# Fitting an antibody Fv to ribosomal protein S17

This site posed a problem of mixed chemistry: exposed leucine, isoleucine and valine side chains lay right beside acidic and basic ones. A binder had to cover the greasy parts without burying charges unpaired. The target was 30S ribosomal protein S17 from Hydroidolina.

Target sequence: MSQFLGQVVGTKMQRTVKVCVNSLQLHPVILKYWNHKKIYFAHDAEEKCREGDLILIRQCRKLSKKKSYKVIDIVEAAPVQTADLKQATGISQSG

Starting Fv: VH: EVQLVESGGGLVQPGGSLRLSCAASGFDIIFYMIHWVRQAPGKGLEWVAAINVYLGRTYYADSVKGRFTISADTSKNTAYLQMNSLRAEDTAVYYCSRMLILSDSHVWGQGTLVTVSS VL: DIQMTQSPSSLSASVGDRVTITCRASQDIIRFLAWYQQKPGKAPKLLIYSATSLQSGVPSRFSGSRSGTDFTLTISSLQPEDFATYYCQQSNSHPATFGQGTKVEIK

Co-folded model of the target and the binder:
Amino acid sequence: MSQFLGQVVGTKMQRTVKVCVNSLQLHPVILKYWNHKKIYFAHDAEEKCREGDLILIRQCRKLSKKKSYKVIDIVEAAPVQTADLKQATGISQSG
Amino acid sequence: EVQLVESGGGLVQPGGSLRLSCAASGFDIIFYMIHWVRQAPGKGLEWVAAINVYLGRTYYADSVKGRFTISADTSKNTAYLQMNSLRAEDTAVYYCSRMLILSDSHVWGQGTLVTVSS
Amino acid sequence: DIQMTQSPSSLSASVGDRVTITCRASQDIIRFLAWYQQKPGKAPKLLIYSATSLQSGVPSRFSGSRSGTDFTLTISSLQPEDFATYYCQQSNSHPATFGQGTKVEIK
Repeated sequence: MSQFLGQVVGTKMQRTVKVCVNSLQLHPVILKYWNHKKIYFAHDAEEKCREGDLILIRQCRKLSKKKSYKVIDIVEAAPVQTADLKQATGISQSG
Repeated sequence: EVQLVESGGGLVQPGGSLRLSCAASGFDIIFYMIHWVRQAPGKGLEWVAAINVYLGRTYYADSVKGRFTISADTSKNTAYLQMNSLRAEDTAVYYCSRMLILSDSHVWGQGTLVTVSS
Repeated sequence: DIQMTQSPSSLSASVGDRVTITCRASQDIIRFLAWYQQKPGKAPKLLIYSATSLQSGVPSRFSGSRSGTDFTLTISSLQPEDFATYYCQQSNSHPATFGQGTKVEIK
């Protein structure tokens, strides 16, 4: 069964997270590594993931689609976004 | 099955250096973060450093920044803590750990004692 | 850095007592908090992960709860094997800080 590390990029679907899996590939012309991105959809039964989390996903066979994945764990939690916190709490106004 | 084993602890003089190893078995460290946590005699747990092995991203406690370097060798399935410019306050049992956020699959090593003394 | 303020620093209790230990995070850590038990000379043992989820093999007398940034470990009926030091740890951000610990002793 295949498994990947990926970053959560969407959580709007019921019990499903949209996951961006990056791989570093050497670009044959500029000889620099670049990201090769693929999107996976993973089952998050308890809706525990949030955008920006680095998660481990693993292929499972209980879903209707051939290549379905489930969330195994959060490897590294997303940092708190300062801009969103300021907007939600008004911190920039009160100091 | 799933196991972490620390090694490399010992007695070292202040200003000296020591490299700790954390050998993993039963899982591939490239999929996880590996942490170092220390505990001075009679004291509480102190987080020291962590590495996101796949990304190569490293994090350090302020008390060790600039002196300690965490690294990993995926071909040996082993993480390392290089400790330089050691001080008496670095005396502790050092644990390595695989910590997870959503599951109970945490793994801790047995610990290795580092003593920094003249 | 996120500070984890754990209280009390120690307590004495009798077998059968209900014991409550608290941790307060200095910032929001969502549910990314773990509780550990540690006995002398041993590595920490995970009790509670994700603030409220019981580790496999841990007795059901242990429970965790969350109210905002306040987290509580409860032992509903203290047993002789529960005398240990307990730590909370946040895993929301680095450094993944621990509380100062709570030593639980028998009266």

All structures and outcomes here came from computation, not experiment. Numbering runs sequentially along each chain rather than following an antibody scheme. Each variant was built on the best design so far, the incumbent, and compared with it.

## The heavy-chain loops and the target's strands

Heavy Y54L tied with the starting design in silico and was not kept. The CDR-H2 tyrosine had rested on target L5 and hydrogen-bonded to the backbone of target N22. Leucine kept only the L5 contact and the pose shifted, suggesting that the hydrogen bond was dispensable.

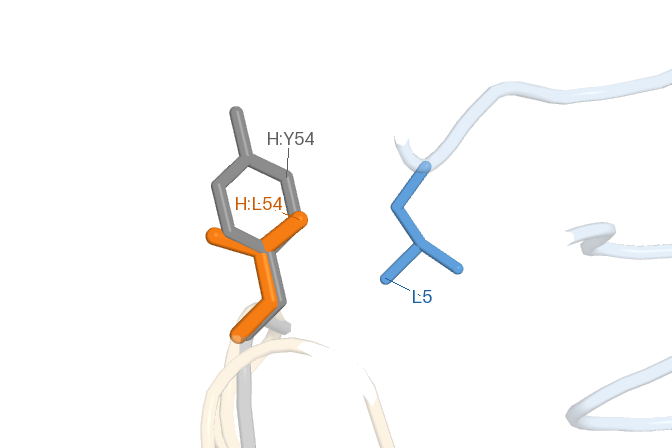
Heavy Y54L near target L5, with the old binder laid onto the new pose and the old side chain in gray, the new in orange and the target in blue. Each close-up shows one of several predicted models, with close polar atoms joined by dashes; the text follows the consensus of the predictions, so the two can differ.

Heavy L100Y underperformed in silico and was dropped. This CDR-H3 leucine had lain against target D73, whereas the tyrosine variant could not be placed reliably. The ring may have been too bulky, though an uncertain pose could not establish that.

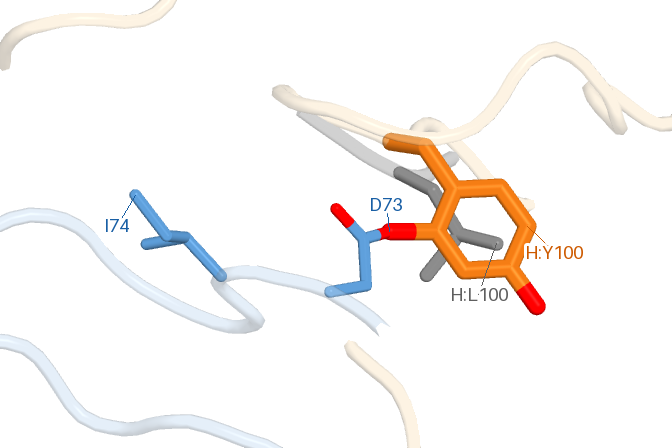
Heavy L100Y beside target D73 and I74.

Heavy I101T + light F32Y came out level, so the incumbent stayed. Threonine maintained hydrogen bonds to target D73 and the I74 backbone but gave up isoleucine's packing against target I74, E76 and A77. The CDR-L1 tyrosine still touched I74 but no longer A77. Heavy S103 also lost its bonds to D73, and light I30 its contact with target R50. The contacts did not explain why these losses were tolerated.

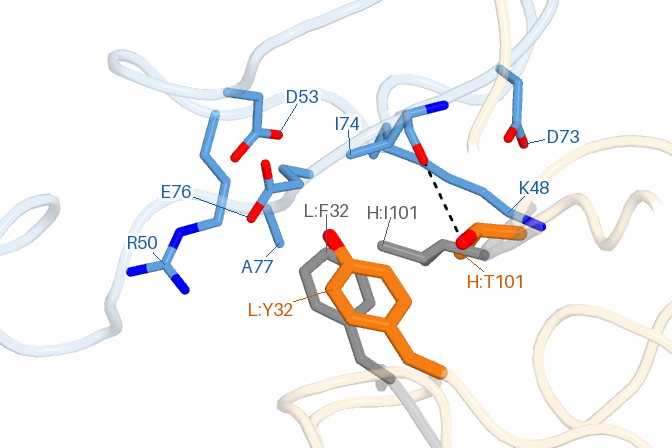
Heavy I101T + light F32Y, with target residues including D73, I74, E76 and A77.

Heavy Y59L + heavy S103Y underperformed by a wide margin and was discarded. Y59 had leaned on and hydrogen-bonded to target E76, while S103 had bonded to target D73. The variant gave no trustworthy pose. Removing a hydroxyl from one carboxylate or crowding the other could each have hurt, and the two were not separated.

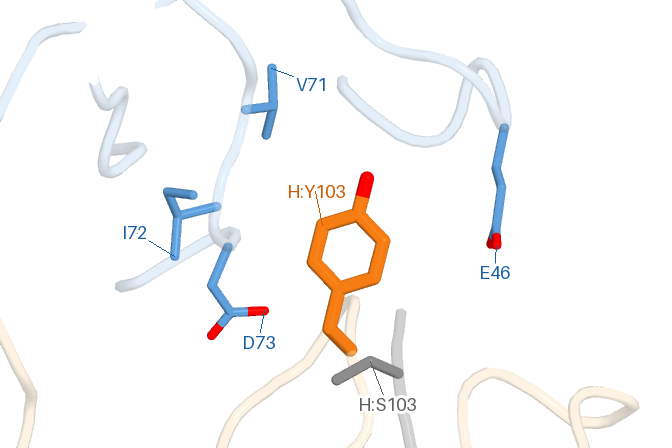
Heavy S103Y near target E46, V71, I72 and D73.

## The rim of the site and CDR-H2

Light D28Y outperformed the incumbent in silico and replaced it. The CDR-L1 aspartate had only grazed target V80. Tyrosine lay across V80 and reached D84, L85 and A88 in the target's helix. An aromatic ring plausibly suited this largely nonpolar patch better than a short carboxylate, enough to outweigh the loss of light H94's hydrogen bond to target E76.

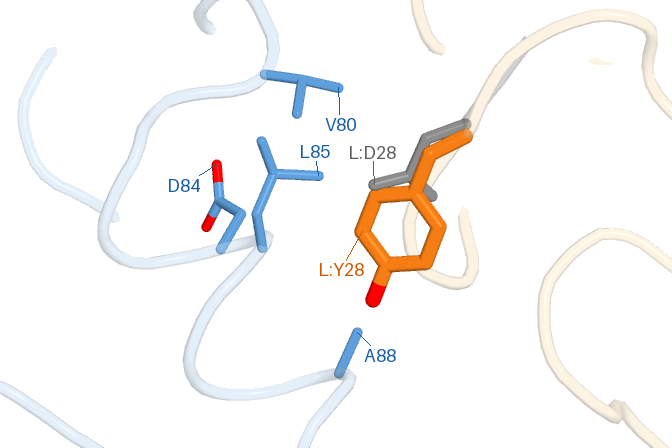
Light D28Y with target V80, D84, L85 and A88, the old binder laid onto the new pose.

Heavy Y54N made no real difference and was left behind. Like leucine, asparagine touched target L5 without bonding to the target's N22 backbone, and heavy L102 lost its packing against target D73. Position 54 apparently needed neither a ring nor a strongly hydrophobic side chain.

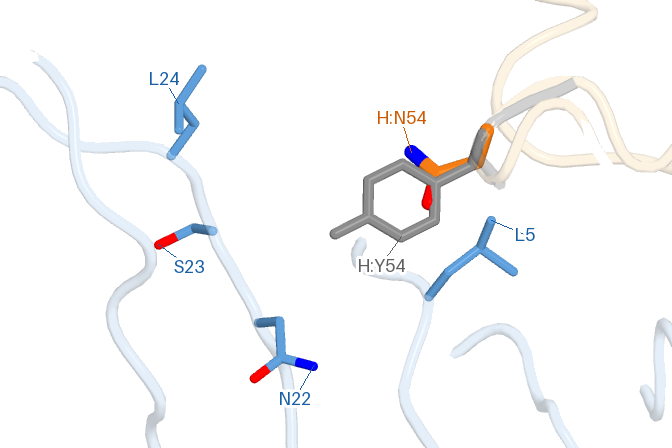
Heavy Y54N near target L5, N22, S23 and L24.

With light S50Q, the result was another tie and the incumbent stood. The CDR-L2 serine had scarcely reached target K48, while glutamine lay alongside it and formed a hydrogen bond. Bonding to an exposed lysine often gains little, because water serves it about as well.

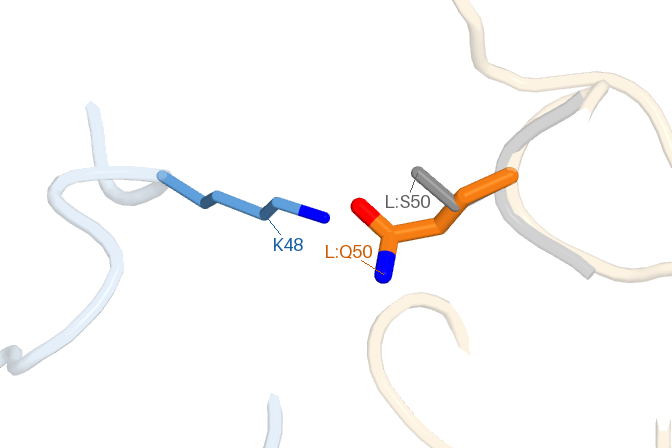
Light S50Q beside target K48.

Heavy Y54F + heavy L100H underperformed and was rejected. Phenylalanine retained the target L5 contact without the N22 bond, and histidine added a hydrogen bond to target D73 while still lying against it. Given the tolerance at 54 and the earlier L100Y result, histidine was the likelier cause, although it was never tested alone.

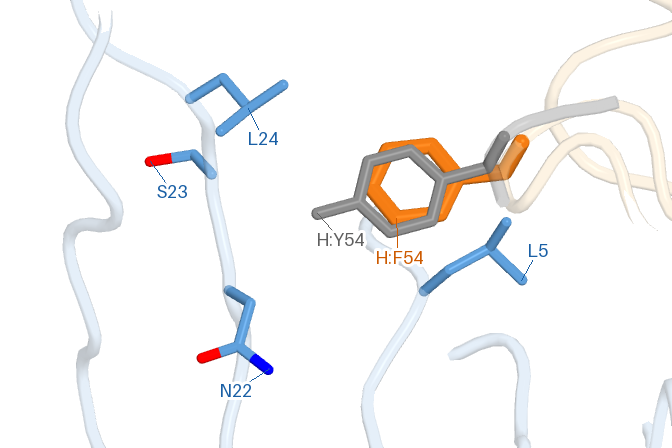
Heavy Y54F near target L5, N22, S23 and L24.

## The target's charged loop and neighboring strands

Light I30R outperformed in silico and became the incumbent, alongside light Y28. Isoleucine had by then been touching target R50, V80 and D84. Arginine left the latter two, stayed against R50, hydrogen-bonded to the target's K48 backbone and formed a salt bridge with target D53. These polar contacts presumably outweighed having its positive charge close to R50.

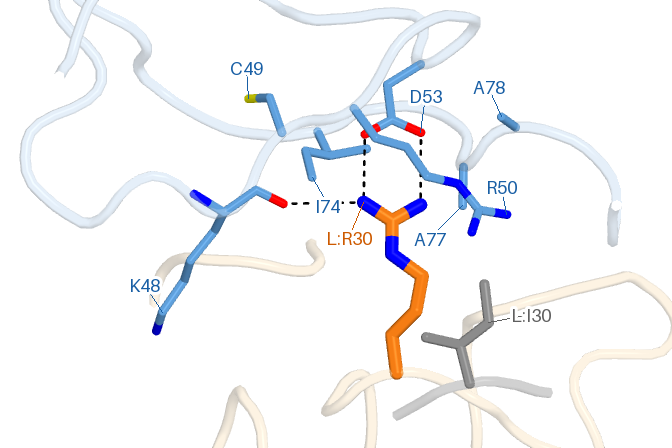
Light I30R among target residues including K48, C49, R50 and D53.

Heavy L55F performed on a par with the incumbent and was not adopted. Phenylalanine turned a glancing CDR-H2 contact with target L54 into proper packing, but heavy F31 lost touch with target L5. One hydrophobic contact may simply have paid for the other.

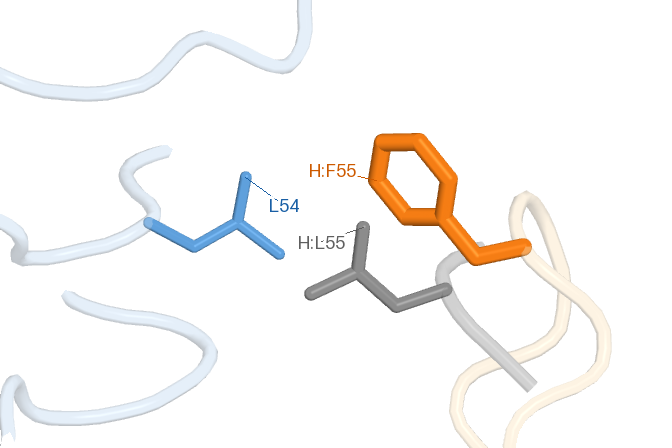
Heavy L55F beside target L54.

Light R31F + light N92L outperformed the incumbent, and both substitutions were carried forward. The old arginine had just brushed target K48, and the CDR-L3 asparagine had done the same at target A77 and V80. Now phenylalanine lay against K48 and target I74, and leucine against V80, although heavy S103 lost its bonds to target D73. Better nonpolar coverage and the removal of a positive charge near lysine were plausible reasons, but neither substitution could take the credit alone.

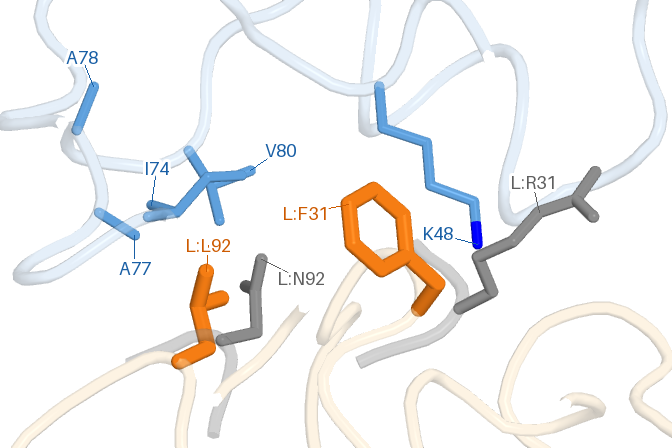
Light R31F + light N92L with target K48, I74, A77, A78 and V80.

Heavy M33Q + heavy S103N left performance unchanged and was set aside. In CDR-H1, methionine's packing against target V75 and E76 gave way to glutamine's hydrogen bonds with the V75 backbone and E76. Asparagine, like the serine by this stage, only skimmed target I72 and D73, while heavy Y54 picked up target L54. The exchange of packing for polar bonds looked roughly even.

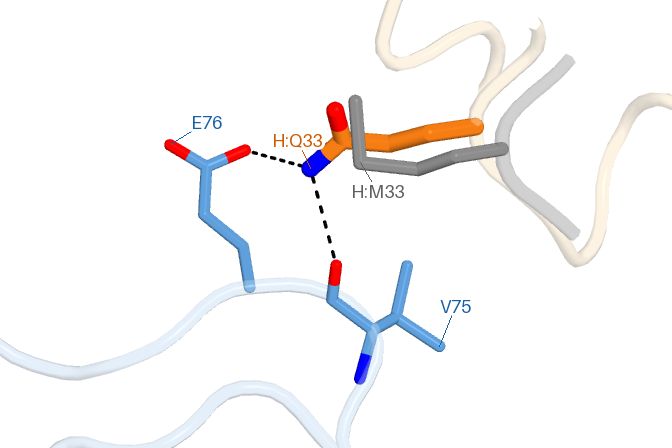
Heavy M33Q beside target V75 and E76.

## The light-chain periphery and CDR-H1

Light Y28L + light S50F underperformed in silico, so neither was retained. Tyrosine had been covering target V80 and A88, but leucine made no lasting contact. Phenylalanine at 50 settled against target K48, where serine had hardly reached, while light F31 lost both K48 and target I74. Shorter reach at 28 or competition between the rings could have been responsible.

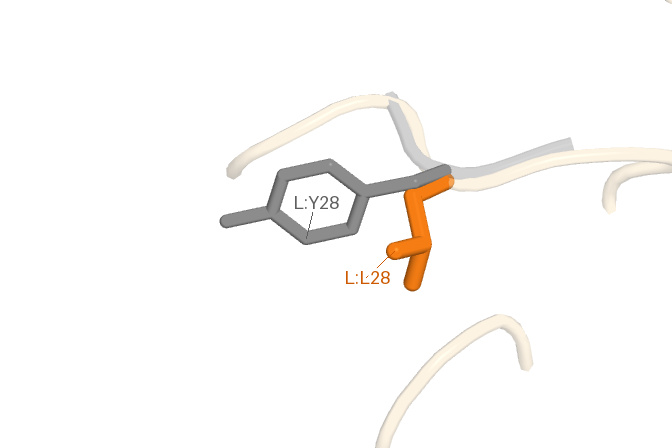
Light Y28L, with the old binder laid onto the new pose and no target residue near enough to draw.

Light S53N matched the incumbent without displacing it. The CDR-L2 serine had been at the fringe of target K48, and asparagine made similarly faint contact with K48 and target E46. The position was probably too peripheral for this change to matter.

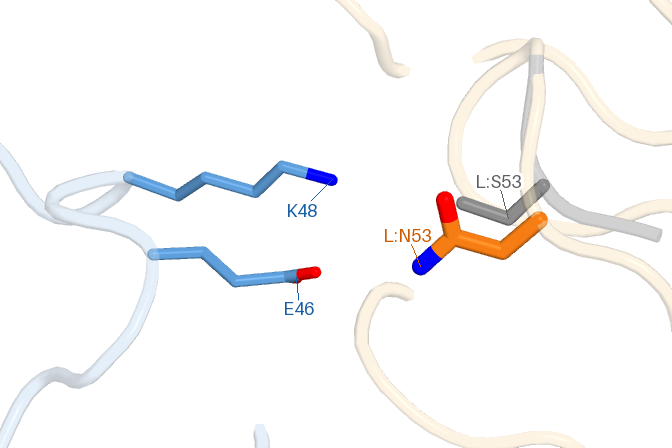
Light S53N near target E46 and K48.

Light Q55A + light A96Y also drew level and was not taken up. Neither position, in CDR-L2 and CDR-L3 respectively, consistently touched the target before or after. Light R30 lost its salt bridge with target D53 at no evident cost, which cautioned against crediting that bridge alone for the arginine's advantage.

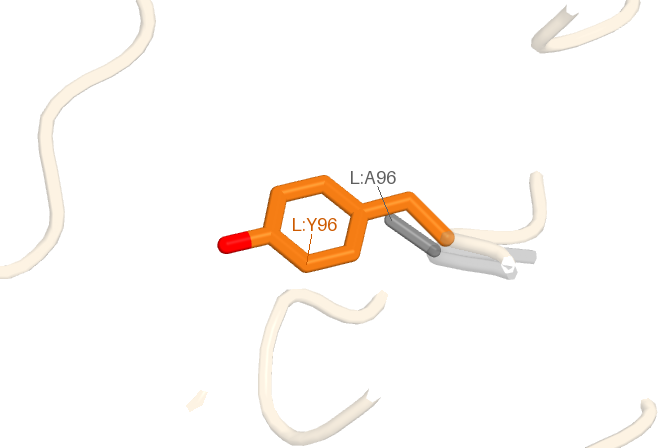
Light A96Y, with no target residue near enough to draw.

Heavy M33Q + light T52S neither outperformed nor underperformed, and the incumbent remained. Glutamine again replaced methionine's packing with hydrogen bonds to target E76 and the V75 backbone. Position 52 in CDR-L2 stayed clear of the target with either residue. This supported the reading that heavy 33 accepted both kinds of chemistry.

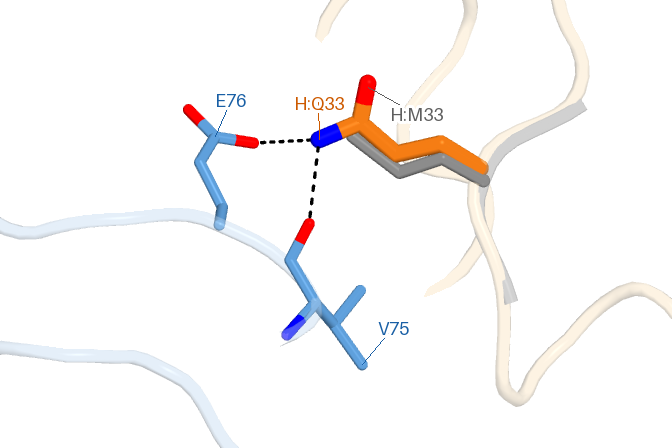
Heavy M33Q with target V75 and E76.

## What the target asks of a binder

The best design carried light D28Y + I30R + R31F + N92L with an unchanged heavy chain. It far outperformed the start in silico, although its predicted interface was only moderately confident.

Final Fv: VH: EVQLVESGGGLVQPGGSLRLSCAASGFDIIFYMIHWVRQAPGKGLEWVAAINVYLGRTYYADSVKGRFTISADTSKNTAYLQMNSLRAEDTAVYYCSRMLILSDSHVWGQGTLVTVSS VL: DIQMTQSPSSLSASVGDRVTITCRASQYIRFFLAWYQQKPGKAPKLLIYSATSLQSGVPSRFSGSRSGTDFTLTISSLQPEDFATYYCQQSLSHPATFGQGTKVEIK

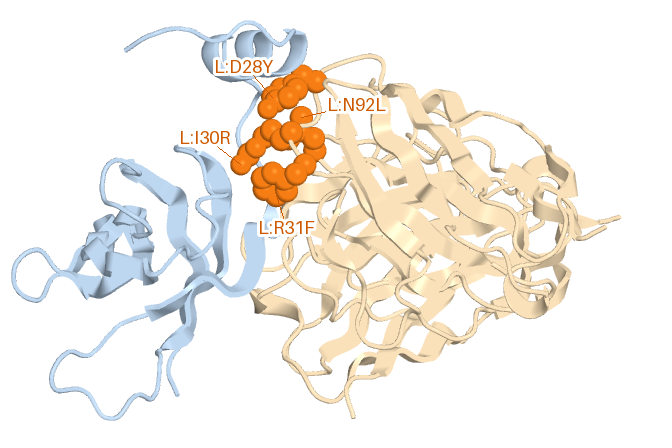
The whole final complex, with the target in pale blue, the binder in pale orange and side chains that differ from the start as orange spheres.

The predictions favored preserving the heavy-chain core. Heavy F31 and Y32 covered the target's Q3, L5 and L56 patch, heavy L100, I101 and L102 lined target D73 and I74, and heavy N52 and Y59 donated hydrogen bonds to target E76. Leucine was preferred at heavy 100, while heavy 33 and 54 tolerated both polar and nonpolar residues.

On the light chain, the predictions favored an aromatic residue at 28 for target V80 and the helix, and a long, positively charged donor at 30 for the target's K48 backbone and D53. They also favored hydrophobic side chains at 31 and 92 together, covering target K48, I74 and V80, with light F32 alongside on I74 and A77.

The changes to avoid, by the same predictions, were rings at heavy 100 and the combinations heavy Y59L + S103Y and light Y28L + S50F. Extra polar contacts from CDR-L2, or substitutions out of the target's reach, offered no predicted gain.